# A minibinder against the helix and strand edge of HypA

The starting design is a 69-residue minibinder that lays a β-sheet and a helix against hydrogenase nickel incorporation protein HypA from Actinomycetota.

Target sequence, possibly one domain of the protein: MHEAHTASDLVRTAGVVALDEGAERVVSLTVRVGSLSHIDPESLRHQIEWHAKGTVVEGARVEVETGPPFSVDEPDRHASEVVLVSVDVGS

Starting binder: QLVIDEILFVYRFRLTLPDGKELELVAARVRIDGEPWILAQAFEADSGTPLPQLRAYSEEEVERMLGPQ

This is the structural model for those sequences.
């Protein structure tokens, strides 16, 4: 998985849902990067900001969290994934 | 009556509206009849009660809603 495709998918999903709920813009977007995903959080942030240009997501605060460290006792089922955590919208 | 050919990816996330109300969203990228779609279902965050509207968006609708990308 590469940051550009992932970022586009996140922006499209967040934007469509925001507009469907009647919002005029996305204020903040929080995503989580699995600890084994090989995705650099800062690269993903940059790609999200790039793909957001011209959409209702443009200008949103982008928070990128890292998932829990690998543990054989409590494996993270999203360790190799990027997941959408939350979207805050505004007028 | 929707026949989903394939589920491509599913996002489950919290949506916070401008008045502070929180919803839980499940948005699935799927393929219906060979074409990509986004299906979305909202739930009240506190109760988990589904709101009555399952929404489906074709790729064309997504592009119209978001503008050029």
């Amino acid at each position: 998985m590469h940051e550009a495709h992932t970022a586009s998918d996140l922006v499209r999903t967040a934007g469509v849902v925001a507009l469907d709920e009647g919002a005029e813009r996305v204020v903040s977007l929080t995503v989580r990067v699995g600890s084994l995903s090989h995705i650099d959080p800062e690269s993903l942030r940059h790609q999200i900001e790039w793909h957001a240009k011209g959409t209702v997501v443009e200008g949103a605060r982008v928070e990128v969290e890292t998932g829990p460290p690998f543990s054989v006792d409590e494996p993270d089922r999203h360790a190799s994934e990027v997941v959408l955590v939350s979207v805050d919208v505004g007028s | 009556q929707l026949v989903i050919d394939e589920i491509l990816f599913v996002y489950r996330f919290r949506l916070t509206l401008p008045d502070g109300k929180e919803l839980e969203l499940v948005a699935a990228r799927v393929r219906i009849d060979g074409e990509p779609w986004i299906l979305a279902q909202a739930f009240e965050a506190d109760s988990g009660t589904p709101l009555p509207q399952l929404r489906a968006y074709s790729e064309e609708e997504v592009e119209r809603m978001l503008g050029p990308q």

Every structure and binding outcome here is predicted, and none is measured.

The binder's first strand pairs with a target strand, its Arg14 and Thr16 forming backbone hydrogen bonds along target Val85, Val87 and Val89. Binder Tyr11, Phe13 and Leu15 reach between that strand and a target helix carrying Leu10, Thr13 and Val17. Binder Tyr57, Val62, Met65 and Leu66 surround target Val16. Salt bridges join binder Arg29, Arg55 and Glu59 to target Asp9, Asp20 and Arg12, respectively.

Each trial mutates the parent, meaning the best design so far, and only a predicted improvement replaces it.

## The paired strands and the neighbouring helix

Trial 1 is the R14Q and A27M variant. Predicted verdict: a greatly impaired binder. In the parent, Arg14 pairs with target Val85 and Val87 through its backbone and rests against Ser86, while binder Ala27 just grazes target Thr13 and Val17. The variant cannot be placed reliably on the target. Methionine may crowd a space suited to alanine, but the two mutations are not separated.

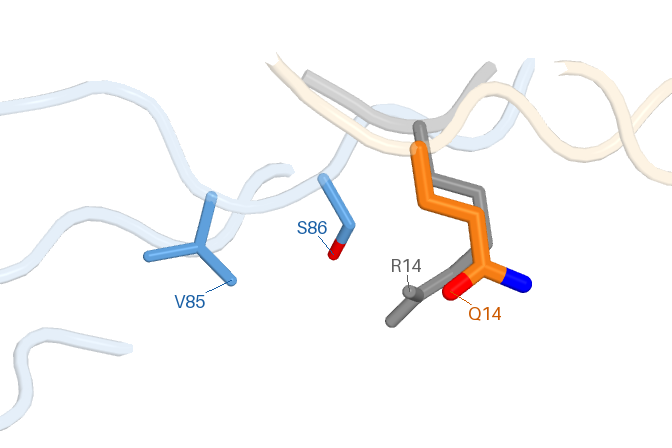
R14Q beside target Val85 and Ser86, with the old side chain gray, the new one orange and target residues blue. These views use one predicted model apiece and draw its polar contacts as dashes; the discussion ignores those that don't recur across predictions.

In trial 2, L25K with Y57I leaves predicted affinity about the same. Binder position 25 trades a hydrophobic contact with target Val17 for a salt bridge to Glu21. Binder Ile57 still meets target Val16 and Asp20, without tyrosine's hydrogen bond to the latter. Gains and losses may balance, and the parent stays.

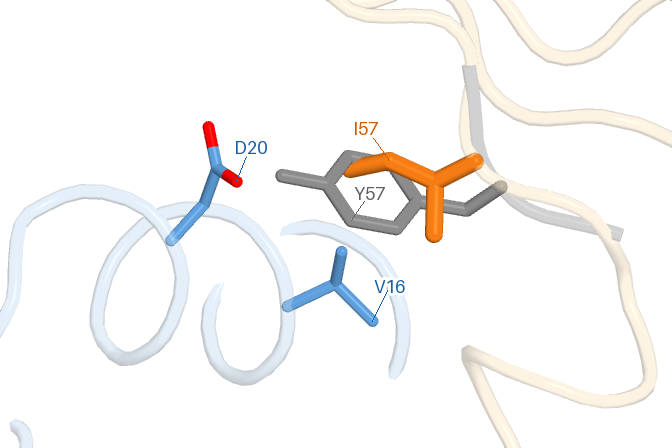
Y57I beside target Val16 and Asp20.

Summed up briefly, the prediction for trial 3, R14M with L66Y, is much worse. The parent's Leu66 lies against target Arg12, Gly15 and Val16, where a larger aromatic ring might fit poorly. Methionine could in principle keep the backbone bonds of binder position 14, but there is no dependable model of the complex to check either idea.

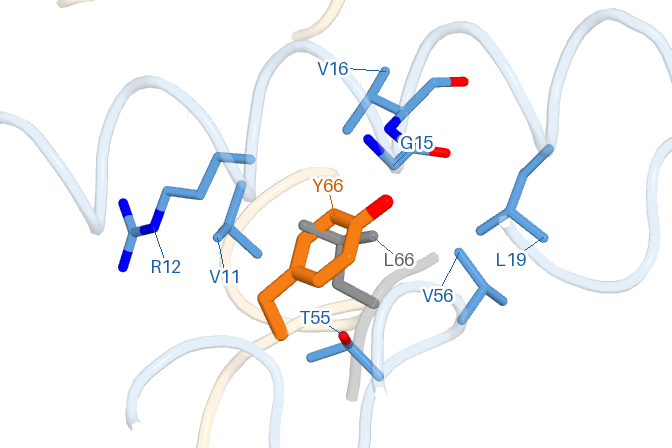
L66Y among target Arg12, Gly15, Val16, Leu19 and Thr55.

Trial 4 introduces L15W and Y57W. Predicted verdict: severely impaired. In the parent, Leu15 sits among target Val17, Glu21, Val87 and Val89, and binder Tyr57 hydrogen bonds to target Asp20. Two bulky indoles may be more than these sites can accommodate, though the variant's binding position is too uncertain to show a clash.

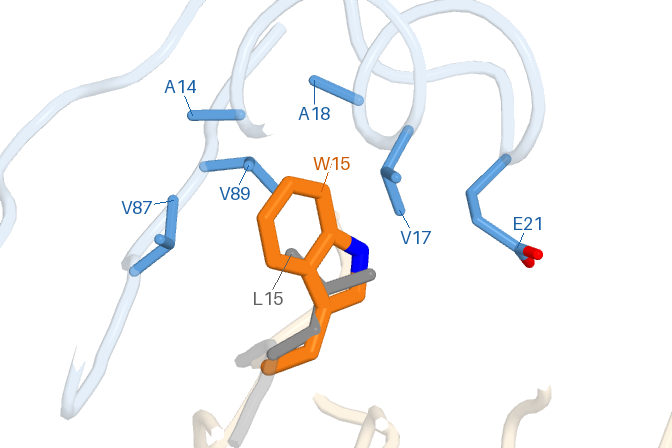
L15W among target Val17, Glu21, Val87 and Val89.

In trial 5, L15R with R55H sharply decreases predicted affinity. No convincing complex emerges, so the explanation rests on the parent. Arginine brings charge into the valine-rich surroundings of binder position 15, while a shorter, mostly neutral histidine is unlikely to preserve binder Arg55's salt bridge to target Asp20.

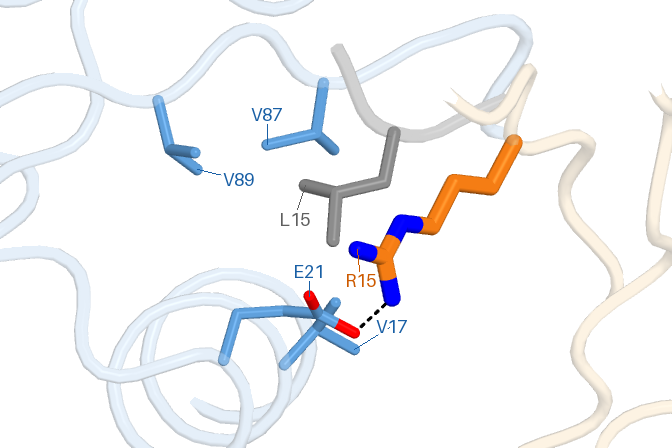
L15R among target Val17, Glu21, Val87 and Val89.

For trial 6, Y11I with I38V, the computed result is far worse. The parent's Tyr11 hydrogen bonds to target Asp9 and covers Leu10, Thr13 and Leu84, while binder Ile38 only skims target Val16. Both side chains shrink, and β-branched isoleucine may have the wrong shape to replace the ring. Without a reliable bound model, that remains a guess.

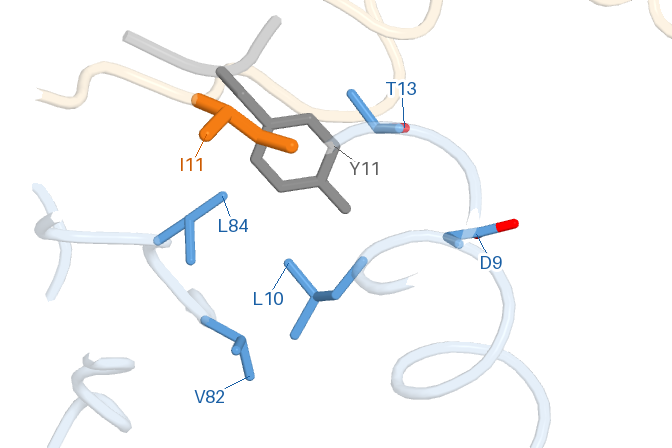
Y11I near target Asp9, Leu10, Thr13 and Leu84.

## The sheet over target Val17

Trial 7 combines L17K and A40I. Predicted verdict: an improved binder. Where binder Ala40 hardly reaches target Val17, Ile40 contacts target Val16, Val17 and Asp20. Binder Lys17, like the leucine before it, only brushes target Glu21 and Val89, and binder Leu15 loses contact with target Val87. Filling space against the helix is the likelier source of the gain, though neither mutation is tested alone. Both carry forward.

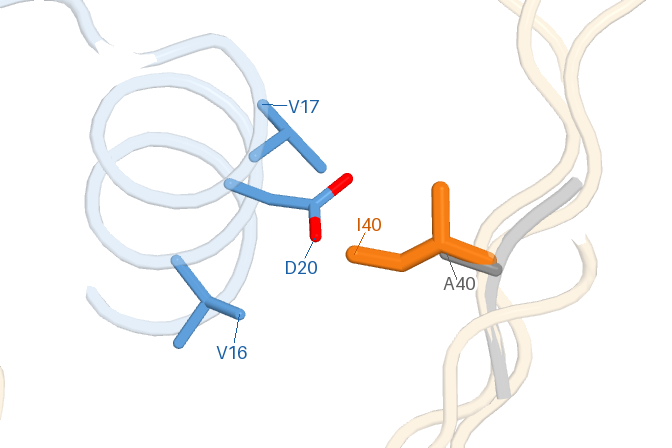
A40I facing target Val16, Val17 and Asp20.

In trial 8, L15M with A27G greatly lowers predicted affinity. Binder Met15 keeps leucine's contacts with target Val17, Glu21 and Val89, while binder Gly27 loses alanine's faint touch on target Thr13 and Val17. These small differences do not explain so large a drop. Glycine may destabilize the binder's second strand, or flexible methionine may fit less firmly.

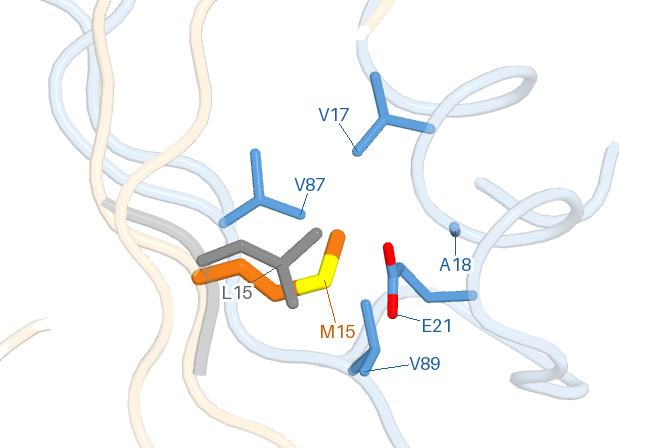
L15M among target Val17, Glu21, Val87 and Val89.

Trial 9, R14T with L15W, is in short much worse by prediction. Binder Trp15 adds target Ala18 and Val87 to leucine's contacts, but binder Thr14 and Thr16 no longer make their backbone hydrogen bonds to the target strand. The large ring may wedge the strands apart, with threonine possibly contributing. Added contacts, including a salt bridge from binder Arg55 to target Glu21, do not appear to compensate.

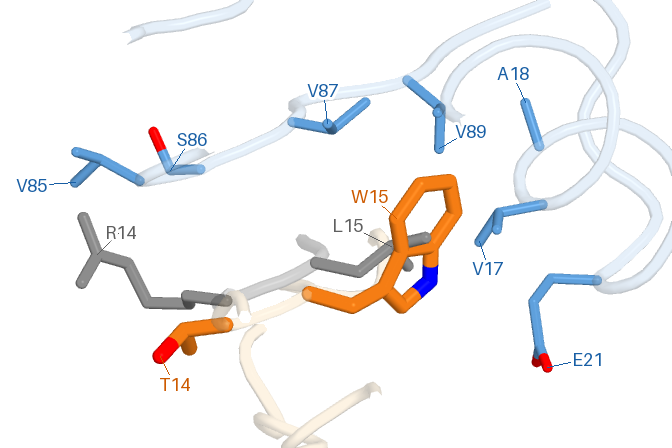
L15W and R14T near target Val17, Ala18, Val85, Val87 and Val89.

Trial 10 is the L15R and I40L variant. Predicted verdict: strongly impaired. Its placement on the target is unresolved. Leucine might fit target Val16 and Val17 less well than the parent's Ile40, but this is the second steep loss involving arginine at binder position 15, suggesting that charge is unwelcome there despite nearby target Glu21.

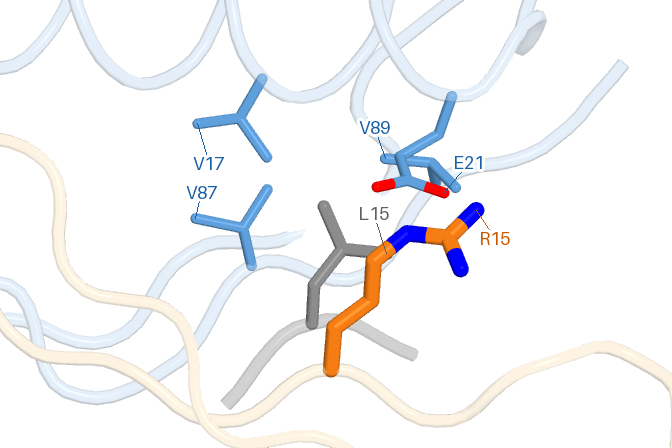
L15R beside target Val17, Glu21, Val87 and Val89.

## Between target Thr13 and the strand edge

In trial 11, Y11L with L25I increases predicted affinity. Binder Leu11 keeps contact with target Leu10 and Thr13, exchanging Leu84 for His5. Binder Ile25 meets target Val17 as leucine does, while binder Leu15 loses target Val17 and Glu21. The contacts offer no clear reason for the gain, although isoleucine's preference for β-strands may help. Both mutations enter the parent.

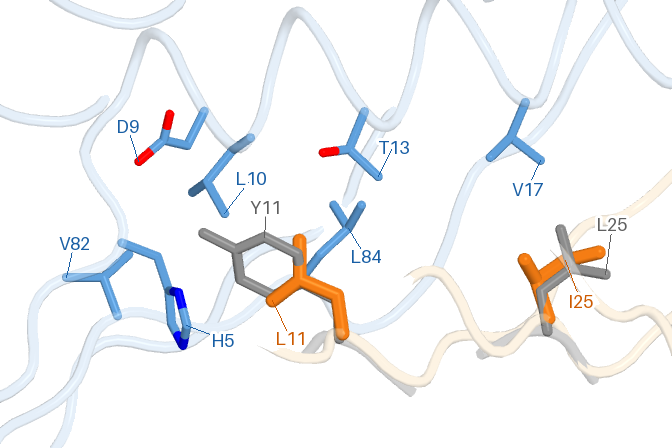
Y11L and L25I with target His5, Leu10, Thr13, Val17 and Leu84.

In a word, the prediction for trial 12, I25L with A27M, is worse. Binder Leu25 still touches target Val17, and binder Met27 presses against target Thr13, which alanine scarcely reaches. Some neighbouring contacts appear, but binder Phe9 loses target Asp9, binder Leu11 loses target Leu10, and the salt bridge that binder Lys17 makes to target Glu21 in this parent disappears. Methionine may shift the sheet, or the reversal at 25 may carry its own cost.

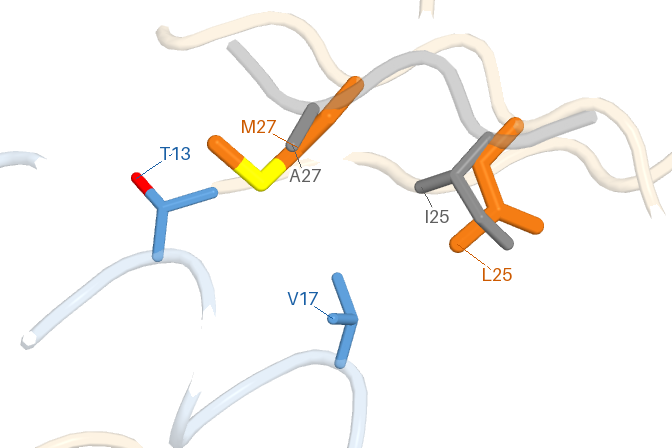
A27M and I25L facing target Thr13 and Val17.

Trial 13 pairs R12M with R14Q. Predicted verdict: an equivalent binder. Binder position 12 stays on the fringe near target Leu84, and binder Gln14 retains the backbone bonds to target Val85 and Val87. Since glutamine is tolerated here, A27M becomes the likelier cause of the loss in trial 1, although the parents differ. Neither mutation is kept.

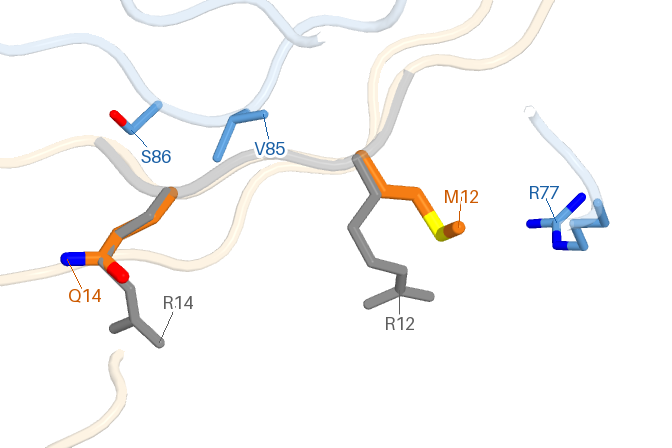
R14Q and R12M near target Arg77, Val85 and Ser86.

In trial 14, L11Y with R29W raises predicted affinity. The parent's Arg29 lies close to target Arg12, placing two positive charges together. Binder Trp29 instead rests against that arginine and hydrogen bonds to target Thr13. The restored binder Tyr11 gives up target His5 and reaches Asp9 and Leu84. Relief of repulsion and broader aromatic contact could both contribute, and both mutations carry forward.

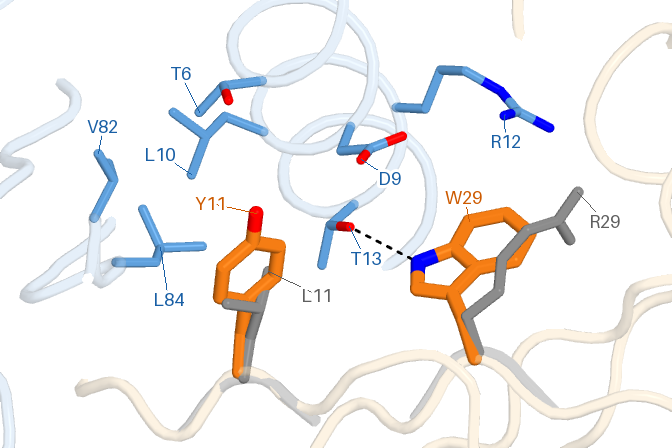
L11Y and R29W with target Asp9, Leu10, Arg12, Thr13 and Leu84.

One word covers the computed outcome of trial 15, F13S with E59H: worse. Binder Phe13 spans target Thr13, Val17, Leu84, Val85 and Val87, whereas serine reaches only Leu84, hydrogen bonding to its backbone. Binder His59 loses glutamate's salt bridge to target Arg12, though binder Glu63 forms one instead. That replacement makes the missing ring the more plausible cost.

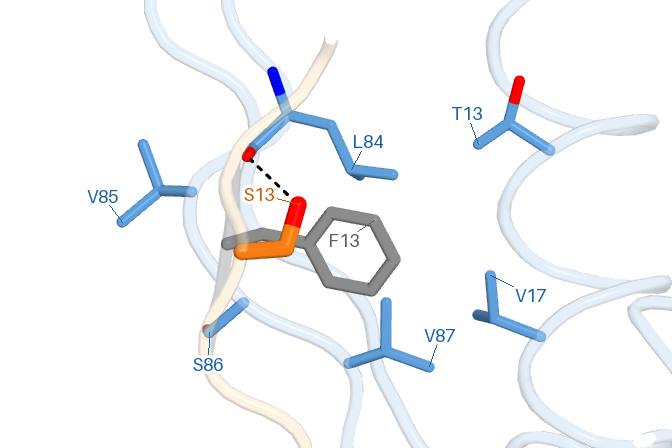
F13S among target Thr13, Val17, Leu84, Val85 and Val87.

## The polar rim and the binder helix

Trial 16 introduces K17M and I25H. Predicted verdict: about equivalent. Binder Met17 gives up lysine's salt bridge to target Glu21, while binder His25 keeps contact with target Val17 and adds a hydrogen bond to Glu21. One polar interaction may stand in for the other. The parent is unchanged.

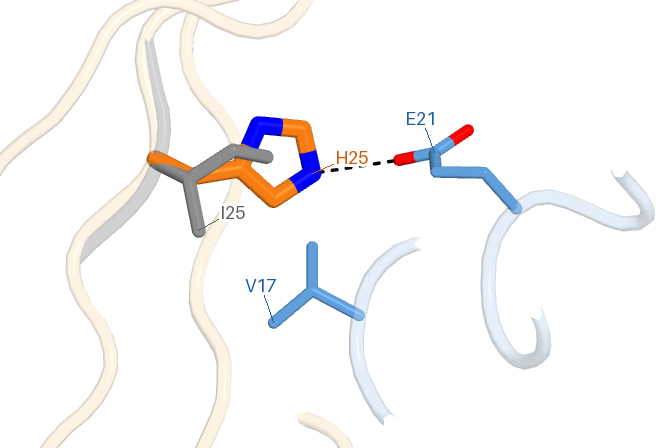
I25H beside target Val17 and Glu21.

In trial 17, R14E with R55S does little to alter predicted affinity. Binder Glu14 loses contact with target Ser86 but preserves strand pairing despite the reversed charge, as expected for bonds made by the backbone. Binder Ser55 replaces the salt bridge to target Asp20 with a hydrogen bond. Neither arginine seems essential, though both remain in the parent.

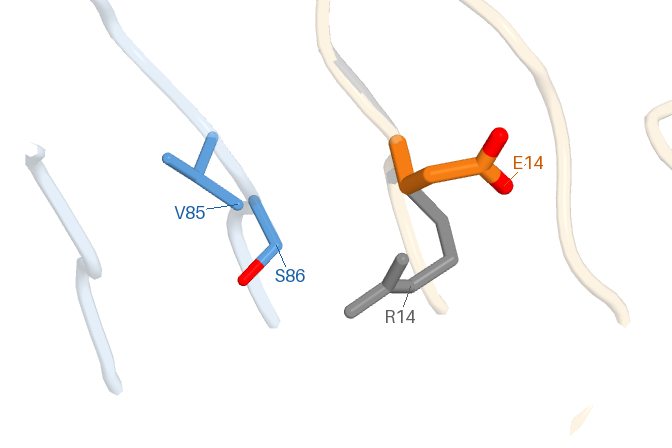
R14E beside target Val85 and Ser86.

The word for trial 18, Y57I with E59D, is neutral, as modelled. Binder Ile57 loses tyrosine's hydrogen bond and is left only glancing off target Val16 and Asp20. Binder Asp59, though shorter, keeps the salt bridge to target Arg12. As in trial 2, the tyrosine hydroxyl appears dispensable. The parent stands.

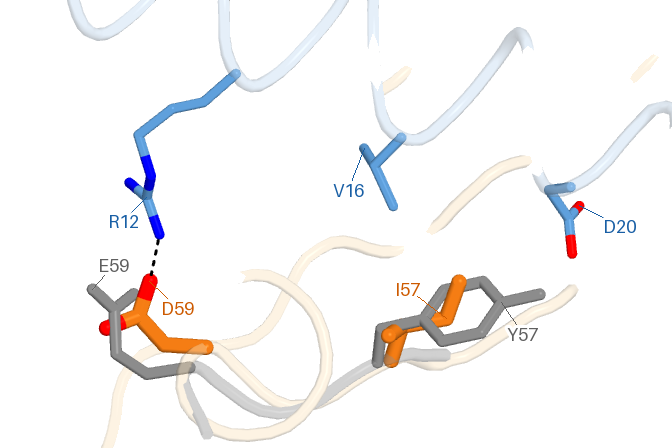
Y57I and E59D near target Arg12, Val16 and Asp20.

Trial 19 is the R14Y and V62D variant. Predicted verdict: heavily impaired. Binder Tyr14 keeps the backbone pairing, though binder Thr16 loses its hydrogen bond to target Asp88. Binder Asp62 gains a salt bridge to target Arg12 but still lies against hydrophobic Val16. Partly burying a carboxylate may cost more than the bridge returns, and a contribution from the tyrosine cannot be excluded.

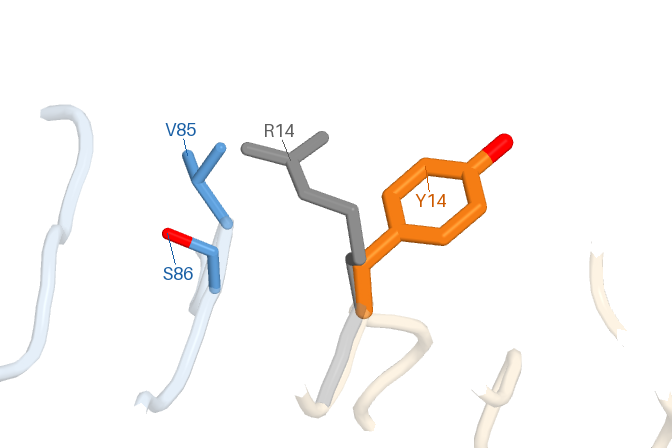
R14Y beside target Val85 and Ser86.

## The whole interface

The best design comes from trial 14 and differs from the start by L17K, L25I, R29W and A40I. It is predicted to bind far better than the starting design, with a confidently modelled interface.

Final binder: QLVIDEILFVYRFRLTKPDGKELEIVAAWVRIDGEPWILIQAFEADSGTPLPQLRAYSEEEVERMLGPQ

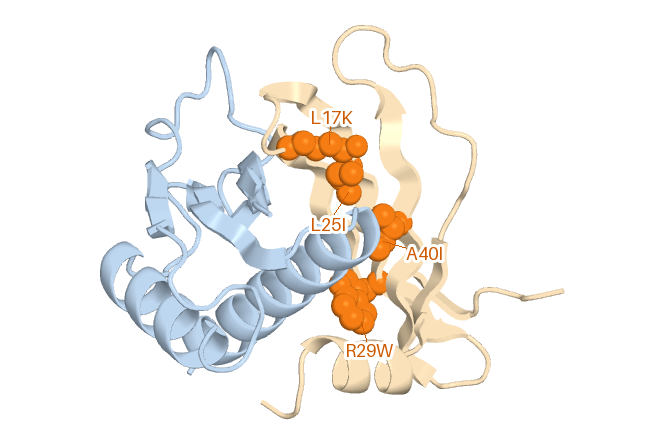
The final complex, with the target pale blue, the binder pale orange and side chains that differ from the start as orange spheres.

The predictions favor a binder whose positions 14 and 16 pair through the backbone with target Val85, Val87 and Val89. Arginine, glutamine and glutamate all serve at binder position 14. Between the target's strand and helix, the favored binder residues are phenylalanine at 13, leucine at 15, and tyrosine or leucine at 11.

Over target Val16 and Val17, the best model places binder isoleucines at 25 and 40 and hydrophobic residues at 62, 65 and 66, keeping a small alanine at 27. Target Arg12 is met by an uncharged aromatic at binder 29 and an acid at 59. Binder positions 17, 25, 55 and 57, near target Asp20 and Glu21, accept more varied chemistry.

Because the mutations come in pairs, individual preferences remain inferences. Within that limit, the predictions argue against replacing binder Leu15, especially with bulk or charge, against methionine or glycine at 27, and against stripping the ring from 13 or putting an acid at 62. They also disfavor gaining side-chain contacts at the expense of strand pairing.